# Tuning an antibody against a RelE/StbE family toxin

The starting design is an antibody Fv modelled against a type II toxin-antitoxin system mRNA interferase toxin of the RelE/StbE family, from Rhodobacterales. All structures and outcomes here are model predictions, so experiments might show different effects on binding.

Target: MTELYSIRFKSSVKKDLRSIPKQDVLRILNALEHLAQDPRPINSKPLTGRDGWRIRVGQYRAIYTINEQEIIIEVVKIGHRKNVYG

Starting design: VH: EVQLVESGGDLVKPGGSLKLSCAASGFDFRIYGMSWVRQTPDKRLEWVATISAVLLIKYYPDTVKGRFTISRDNAKNTLYLQMSSLKSEDTAMYYCTRVLTSPDIPNYAMDYWGQGTSVTVSS VL: NIMMTQSPSSLAVSAGEKVTMNCKSSQSLYDSTYKVNWLAWYQQKPGQSPKLLIYWASTRHSGVPDRFTGSGSGTDFTLTISSVQTEDLAVYYCHQDYLIDDLTFGGGTKLEIK

Predicted complex (target, then binder):
Amino acid sequence: MTELYSIRFKSSVKKDLRSIPKQDVLRILNALEHLAQDPRPINSKPLTGRDGWRIRVGQYRAIYTINEQEIIIEVVKIGHRKNVYG
Amino acid sequence: EVQLVESGGDLVKPGGSLKLSCAASGFDFRIYGMSWVRQTPDKRLEWVATISAVLLIKYYPDTVKGRFTISRDNAKNTLYLQMSSLKSEDTAMYYCTRVLTSPDIPNYAMDYWGQGTSVTVSS
Amino acid sequence: NIMMTQSPSSLAVSAGEKVTMNCKSSQSLYDSTYKVNWLAWYQQKPGQSPKLLIYWASTRHSGVPDRFTGSGSGTDFTLTISSVQTEDLAVYYCHQDYLIDDLTFGGGTKLEIK
């Protein structure tokens, strides 16, 4: 039996998604689905110099944290690669 | 062994309602997206609805949006399709399908299909 | 939405022959991010439900014989059966998942064995 992470969204992420075209939003959300069974997929990397991870979906990035003790992923920011870190 | 068993197909009148069920076994239902695909009498395949595994995101084509609702009960390993305002154009064999999953490249191909349940909408 | 056009609508061949059938999409299915084409092929034998053969245009699904090959990119895709067997009698459908909220199938190619 595979243990599944709960996926939660920081409240500000809803606003992040409003500026993203529909097909890109759908692809981002579907990429996030996989984090429940694999919190560190091949298209992810740890952030440099700060806590958290990012997953790449096209020109977009999702920033998330992994709590292994509580088995929780929190998505904290979503945006275009040019803007998501700044 | 993956099994998908549909039920609930029936003869209904236009404007009527029907709820289809799909019992899933042989795999971890919690981690797979699921779809309904129908085959009309002329043998054309039409996608009807998809629901994601974890976030429960629901997608529909315009032809059924507002009339059909896909849902799932992960505790019962069961997928549902609630159909309302049925039209003669909804007459088809309805297949429950499992969406293929991939760790790094998304995929919406349907790797397992049930045997189908028949819906006829006729006066 | 994306229209999927298959040709020919039907064909008949003898067992052992090579068969090629085509699928054309009304827009490109190529994704430069993932380097894949969002195109699948399904086989439906008489009296059966469809079965996945090929996804990402050219990747065989588990258990699919080597005689089935998918190829093509962009808008033009091909399913090839290198040496047709009698059990390959079926209708073959292509399918795009480039638009994940508007999935569409081709009209099918019926393969008959003489």
């Amino acid at each position: 039996m595979t243990e599944l992470y709960s996926i939660r969204f920081k409240s500000s992420v809803k606003k992040d998604l409003r500026s993203i075209p529909k097909q890109d939003v759908l692809r981002i959300l579907n990429a996030l689905e996989h984090l429940a069974q694999d919190p560190r997929p091949i298209n992810s990397k740890p952030l440099t110099g700060r806590d958290g991870w990012r997953i790449r979906v096209g020109q977009y990035r999702a920033i998330y944290t992994i709590n292994e003790q509580e088995i929780i992923i929190e998505v904290v920011k979503i945006g275009h690669r040019k803007n998501v870190y700044g | 062994e993956v099994q998908l068993v549909e039920s609930g197909g029936d003869l209904v009148k236009p404007g009527g309602s029907l709820k289809l069920s799909c019992a899933a076994s042989g795999f971890d239902f919690r981690i797979y997206g699921m779809s309904w695909v129908r085959q009309t009498p002329d043998k054309r395949l039409e996608w009807v609805a998809t629901i994601s595994a974890v976030l429960l995101i629901k997608y529909y084509p315009d032809t059924v949006k507002g009339r059909f609702t896909i849902s799932r009960d992960n505790a019962k390993n069961t997928l549902y399709l609630q159909m309302s305002s049925l039209k003669s154009e909804d007459t088809a064999m309805y297949y429950c399908t499992r969406v293929l999953t991939s760790p790094d490249i998304p995929n919406y191909a349907m790797d397992y299909w049930g045997q189908g349940t028949s819906v006829t909408v006729s006066s | 939405n994306i229209m999927m056009t298959q040709s020919p609508s039907s064909l008949a061949v003898s067992a052992g022959e090579k068969v090629t059938m085509n699928c054309k999409s009304s827009q490109s299915l190529y994704d430069s991010t993932y380097k894949v084409n969002w195109l699948a092929w399904y086989q439906q034998k008489p009296g059966q439900s469809p079965k996945l053969l090929i996804y990402w245009a050219s990747t065989r699904h588990s258990g699919v014989p080597d005689r089935f090959t998918g190829s093509g990119s962009g808008t033009d895709f091909t399913l090839t059966i290198s040496s047709v067997q009698t059990e390959d009698l079926a209708v073959y459908y292509c399918h795009q998942d480039y638009l994940i909220d508007d999935l569409t199938f081709g009209g099918g190619t019926k393969l008959e064995i003489k």

Numbering runs sequentially along each chain. The antibody sits mainly on the target's helical stretch from Lys22 to Gln37. Light CDR-L3 covers the Lys22 end, and heavy CDR-H3 meets target Asn30 and His34. Heavy CDR-H2 hydrogen-bonds to target Glu33 and rests on a hydrophobic patch formed by target Ile7, Phe9 and Leu29. Each mutant carries one swap made on the template, meaning the best design so far.

## 1. What does light p.Leu99Trp do?

It ranks worse than the template. Tryptophan lies against target Gln23 as leucine does, but its CDR-L3 neighbours rearrange. Light Ile100 loses its backbone hydrogen bond to Gln23, and that of light Tyr98 moves from target Arg27 to Gln23. The larger ring probably disturbs how the loop sits.

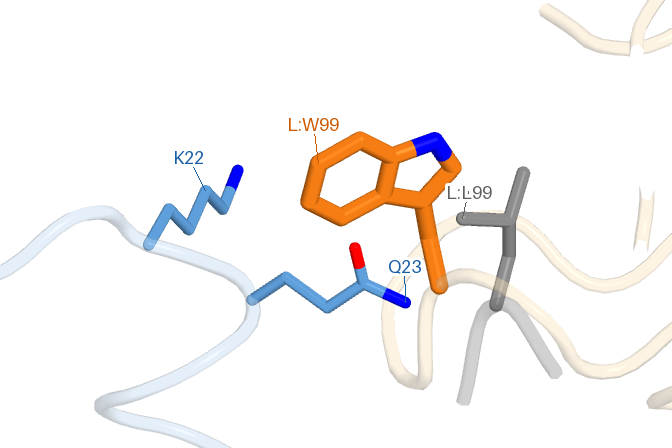
Light p.Leu99Trp near target Lys22 and Gln23, with the old side chain gray, the new one orange and target residues blue. Throughout, dashed lines are the polar contacts of just the one model drawn; the text counts only contacts that most of the models share.

## 2. How does heavy p.Leu55Asn fare?

Computed binding goes down sharply. The CDR-H2 leucine nestles against target Ile7, Phe9, Leu29 and Glu33, whereas asparagine keeps only the backbone hydrogen bond to Glu33. A polar amide appears to be a poor cover for this hydrophobic patch.

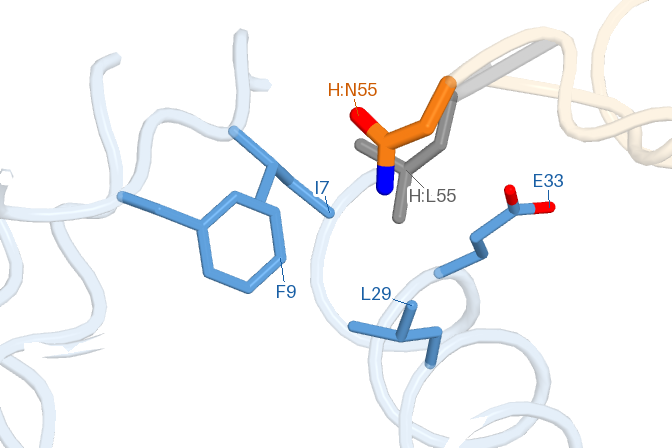
Heavy p.Leu55Asn with target Ile7, Phe9, Leu29 and Glu33.

## 3. What follows from heavy p.Tyr59Trp?

This swap is expected to reduce affinity. The CDR-H2 tyrosine rests on target Leu26, but tryptophan finds no lasting contact. Although both are aromatic, the wider ring may not fit at the same angle.

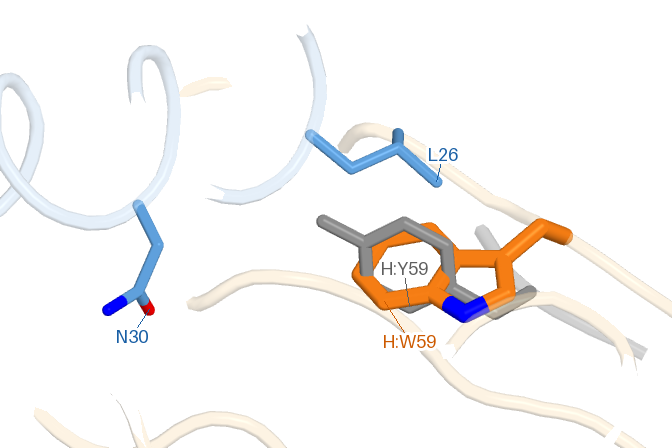
Heavy p.Tyr59Trp beside target Leu26 and Asn30.

## 4. What happens with heavy p.Ser52Asp?

The mutant is inferior by the score. Serine in CDR-H2 hydrogen-bonds to target Glu33, while aspartate puts a negative charge beside that glutamate and likely repels it. Farther away, heavy Arg30 loses its hold on target Thr2 and Leu4.

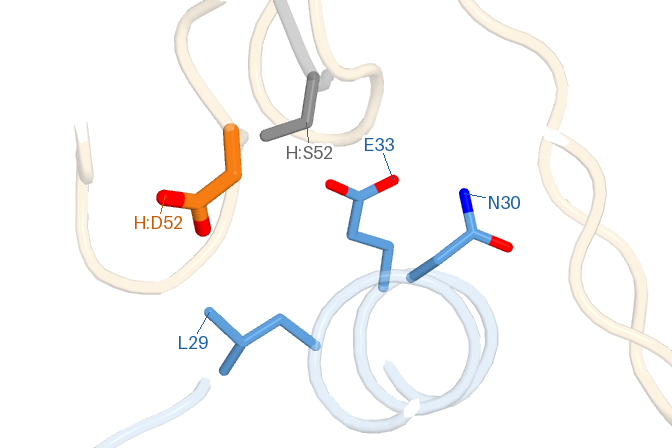
Heavy p.Ser52Asp with target Leu29, Asn30 and Glu33.

## 5. How does heavy p.Leu55Tyr compare?

It ranks far worse. Tyrosine keeps leucine's contacts with target Ile7, Phe9 and Glu33 but misses Leu29, and neighbouring heavy Val54 comes away from target Ile7 and Ala36. A new salt bridge between heavy Asp104 and target Arg56 does not make up the difference. Together with the asparagine mutant, this suggests that the patch needs both leucine's shape and its nonpolar character.

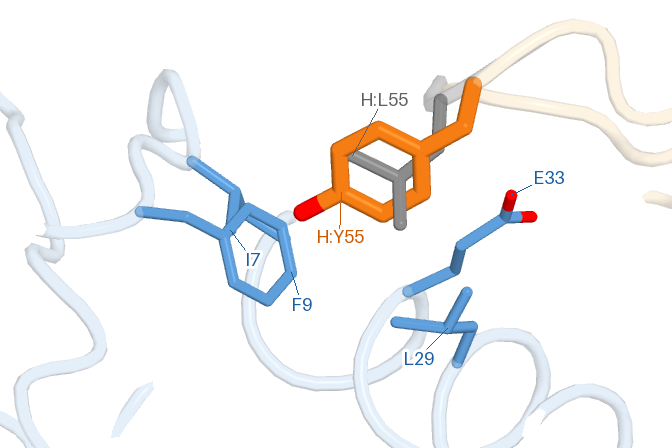
Heavy p.Leu55Tyr among target Ile7, Phe9, Leu29 and Glu33.

## 6. What is the effect of heavy p.Ile57Val?

Computed binding stays about level, and the template is kept. Isoleucine in CDR-H2 leans on target Leu29, which the shorter valine only grazes. That contact seems to contribute little.

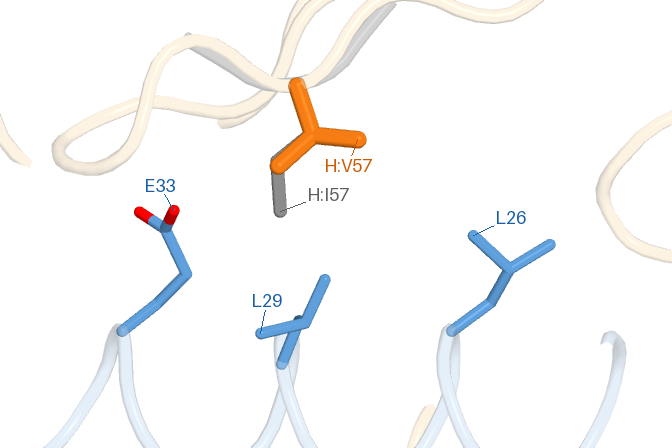
Heavy p.Ile57Val near target Leu26, Leu29 and Glu33.

## 7. Where does light p.Asp101Glu rank?

It ranks about even with the template and is not adopted. Glutamate preserves this CDR-L3 position's salt bridge to target Lys22 and its contact with Leu26, while dropping the hydrogen bond to target Gln23. The negative charge may matter more than side-chain length.

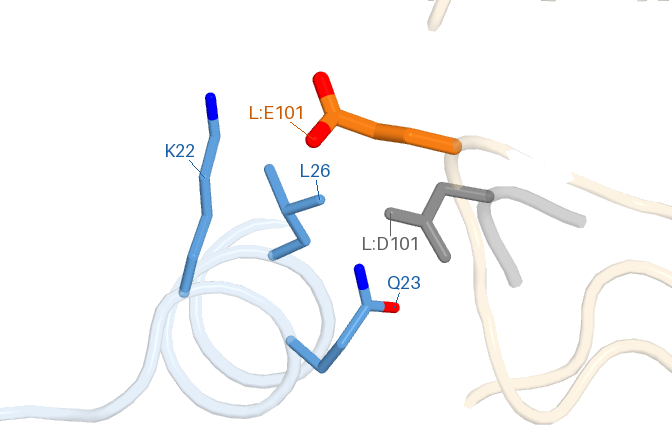
Light p.Asp101Glu with target Lys22, Gln23 and Leu26.

## 8. What comes of heavy p.Ala53Ser?

Predicted affinity is essentially unchanged, so alanine stays. Serine retains the backbone hydrogen bond to target Glu33 and adds one from its hydroxyl. Since CDR-H2 already supplies that glutamate with partners, the new bond may only repay the cost of taking the hydroxyl out of water.

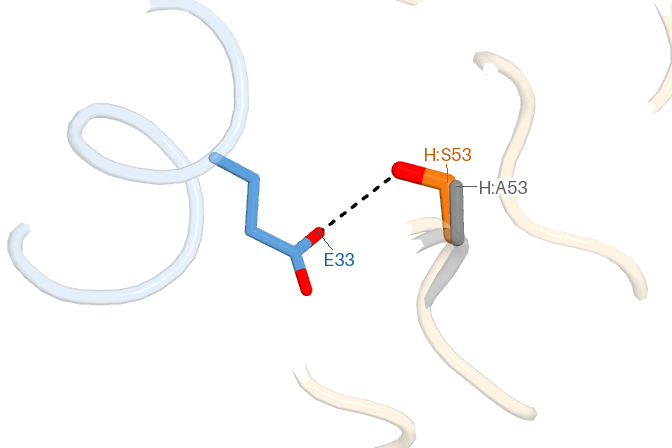
Heavy p.Ala53Ser next to target Glu33.

## 9. How does light p.Tyr34Asp fare?

Computed binding goes down. The CDR-L1 tyrosine just brushes target Val57, whereas aspartate forms a salt bridge with target Arg27. However, light Tyr98 and Ile100 lose their backbone hydrogen bonds to target Arg27 and Gln23, respectively, and light Thr33 leaves target Gly58. The new charge pair apparently costs more in its surroundings than it returns.

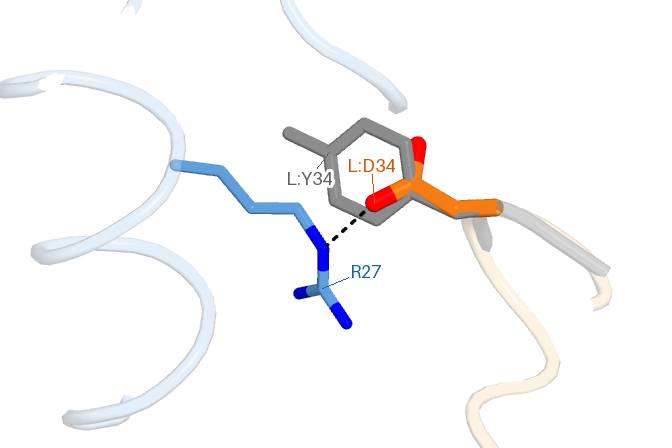
Light p.Tyr34Asp beside target Arg27, with the old binder overlaid on the new pose.

## 10. What does heavy p.Ser102Ala do?

The mutant is comparable by the score and is not carried forward. This CDR-H3 serine only skims target His34, and alanine has no consistent partner, so the hydroxyl looks dispensable.

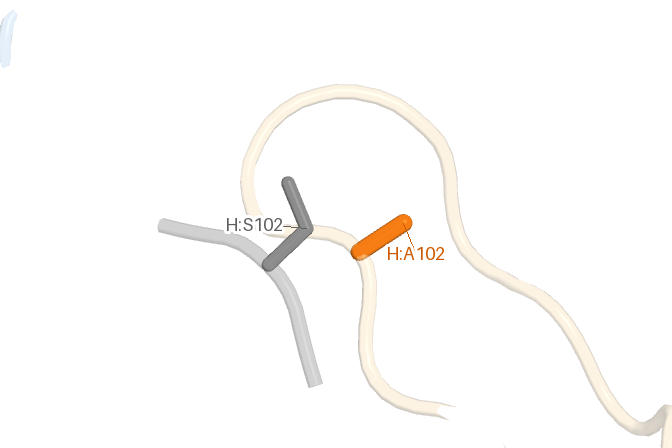
Heavy p.Ser102Ala, with no target residue near enough to be drawn.

## 11. What happens with heavy p.Asn107Thr?

It ranks better and becomes the template. Asparagine has no stable target contact, and threonine lightly brushes target Arg27. Its CDR-H3 neighbour, heavy Pro106, gains a backbone hydrogen bond to Arg27 as light Tyr98 loses its own. The branched threonine may favor a useful loop shape. The same exchange of bonds occurs without benefit in light p.Asp101Glu, though, so the contacts alone do not explain the gain.

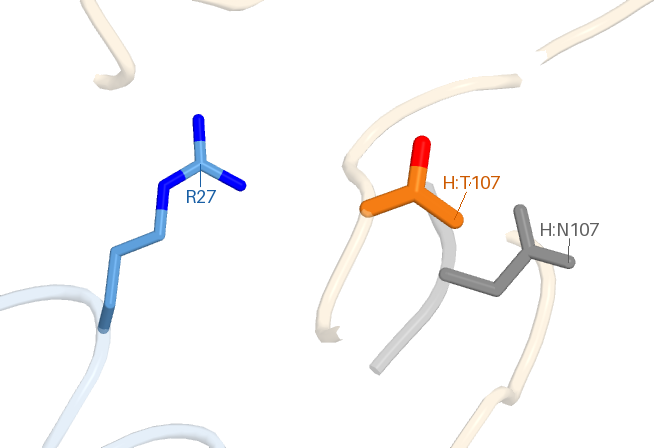
Heavy p.Asn107Thr near target Arg27.

## 12. How does light p.Leu99Tyr compare?

It is far inferior to the new template by the score. Leucine sits against target Gln23, but the tyrosine mutant cannot be placed reliably on the target, leaving no contacts to interpret. Along with the tryptophan result, this suggests that large aromatic rings suit the position poorly.

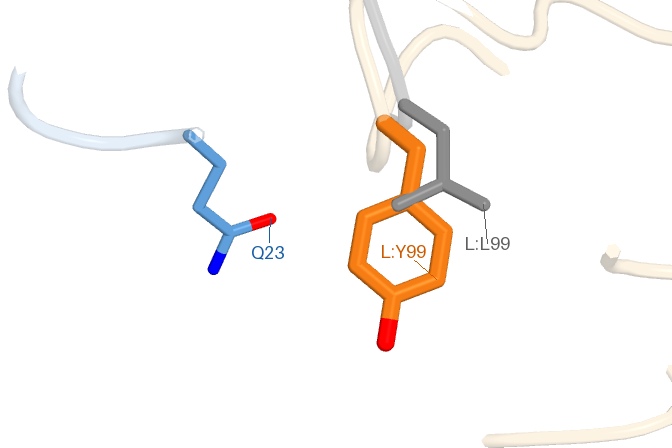
Light p.Leu99Tyr with target Gln23.

## 13. What follows from heavy p.Arg30Ala?

The swap is expected to reduce affinity. Arginine reaches from CDR-H1 to hydrogen-bond with the backbone of target Thr2 and lie along Leu4. Alanine loses the bond and scarcely reaches Leu4, which probably loosens this edge of the interface.

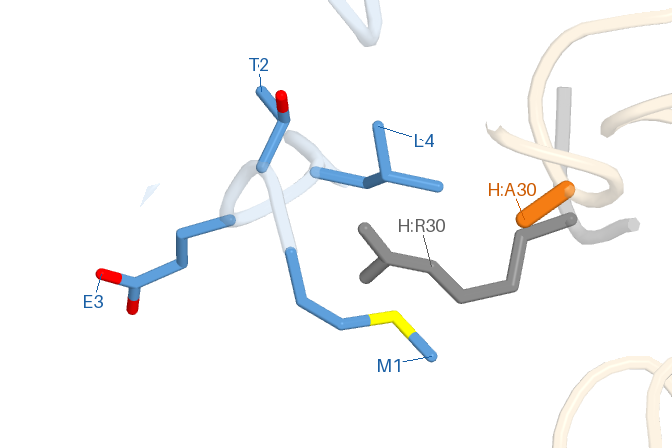
Heavy p.Arg30Ala beside target Met1, Thr2, Glu3 and Leu4.

## 14. Where does heavy p.Ser52Arg rank?

It ranks about the same, so serine remains. In place of serine's hydrogen bond to target Glu33, arginine makes a salt bridge with it and a hydrogen bond to target Asn30. The pose shifts: light Asp31 pairs with target Arg27, heavy Pro106 lets go of that residue, and heavy Tyr59 leaves target Leu26. The gains and losses seem to cancel.

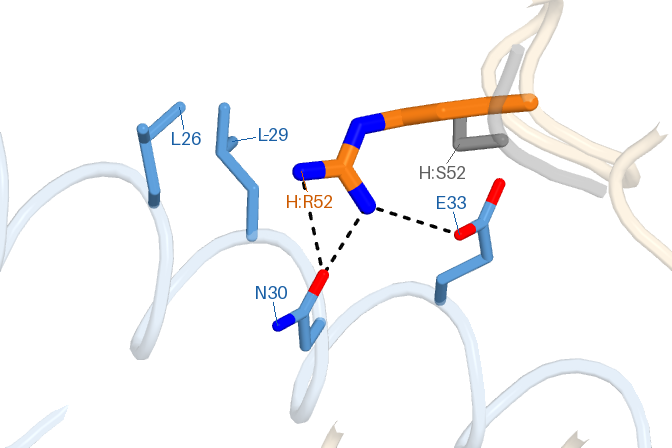
Heavy p.Ser52Arg with target Leu26, Leu29, Asn30 and Glu33.

## 15. What is the effect of light p.Tyr34Phe?

Computed binding goes up, and the swap is kept. In the current template, tyrosine lies against target Arg27. Phenylalanine holds that contact and also settles onto target Val57 and Gly58. Removing the hydroxyl plausibly lets the ring sit closer to this nonpolar surface, a reading that also fits the poorer result with aspartate.

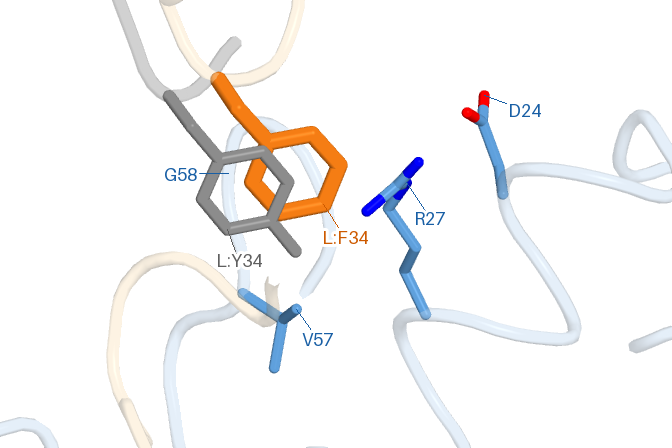
Light p.Tyr34Phe among target Asp24, Arg27, Val57 and Gly58.

## Which design ranks best overall?

The best design carries heavy p.Asn107Thr/light p.Tyr34Phe. It ranks far better than the start, and its interface is predicted with confidence.

Final design: VH: EVQLVESGGDLVKPGGSLKLSCAASGFDFRIYGMSWVRQTPDKRLEWVATISAVLLIKYYPDTVKGRFTISRDNAKNTLYLQMSSLKSEDTAMYYCTRVLTSPDIPTYAMDYWGQGTSVTVSS VL: NIMMTQSPSSLAVSAGEKVTMNCKSSQSLYDSTFKVNWLAWYQQKPGQSPKLLIYWASTRHSGVPDRFTGSGSGTDFTLTISSVQTEDLAVYYCHQDYLIDDLTFGGGTKLEIK

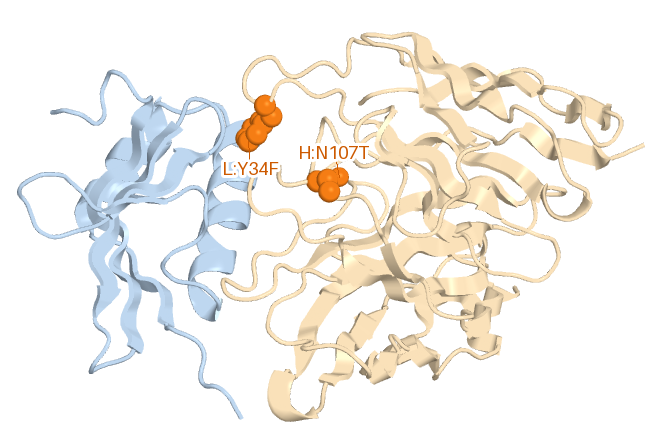
The whole final complex, with the target pale blue, the binder pale orange and the side chains from heavy p.Asn107Thr/light p.Tyr34Phe as orange spheres.

## What does this target want from a binder?

The predictions favor a CDR-H2 that offers hydrogen bonds to target Glu33 and fitted nonpolar side chains to the surface beside it. Heavy position 55 does best with leucine against target Phe9 and Leu29, and heavy 59 with tyrosine against target Leu26. Serine suffices at heavy 52. At the edges, the models favor a long arginine at heavy 30 and accept either acid at light 101, opposite target Lys22.

Around target Arg27, they prefer threonine at heavy 107 and a nonpolar ring at light 34 that also reaches target Val57 and Gly58. Leucine suits light 99, against target Gln23.

The swaps to avoid, by these predictions, are asparagine or tyrosine at heavy 55, large aromatics at light 99, tryptophan at heavy 59, alanine at heavy 30, and aspartate at heavy 52 or light 34. An added hydrogen bond or salt bridge does not by itself raise computed binding, especially when existing contacts give way around it.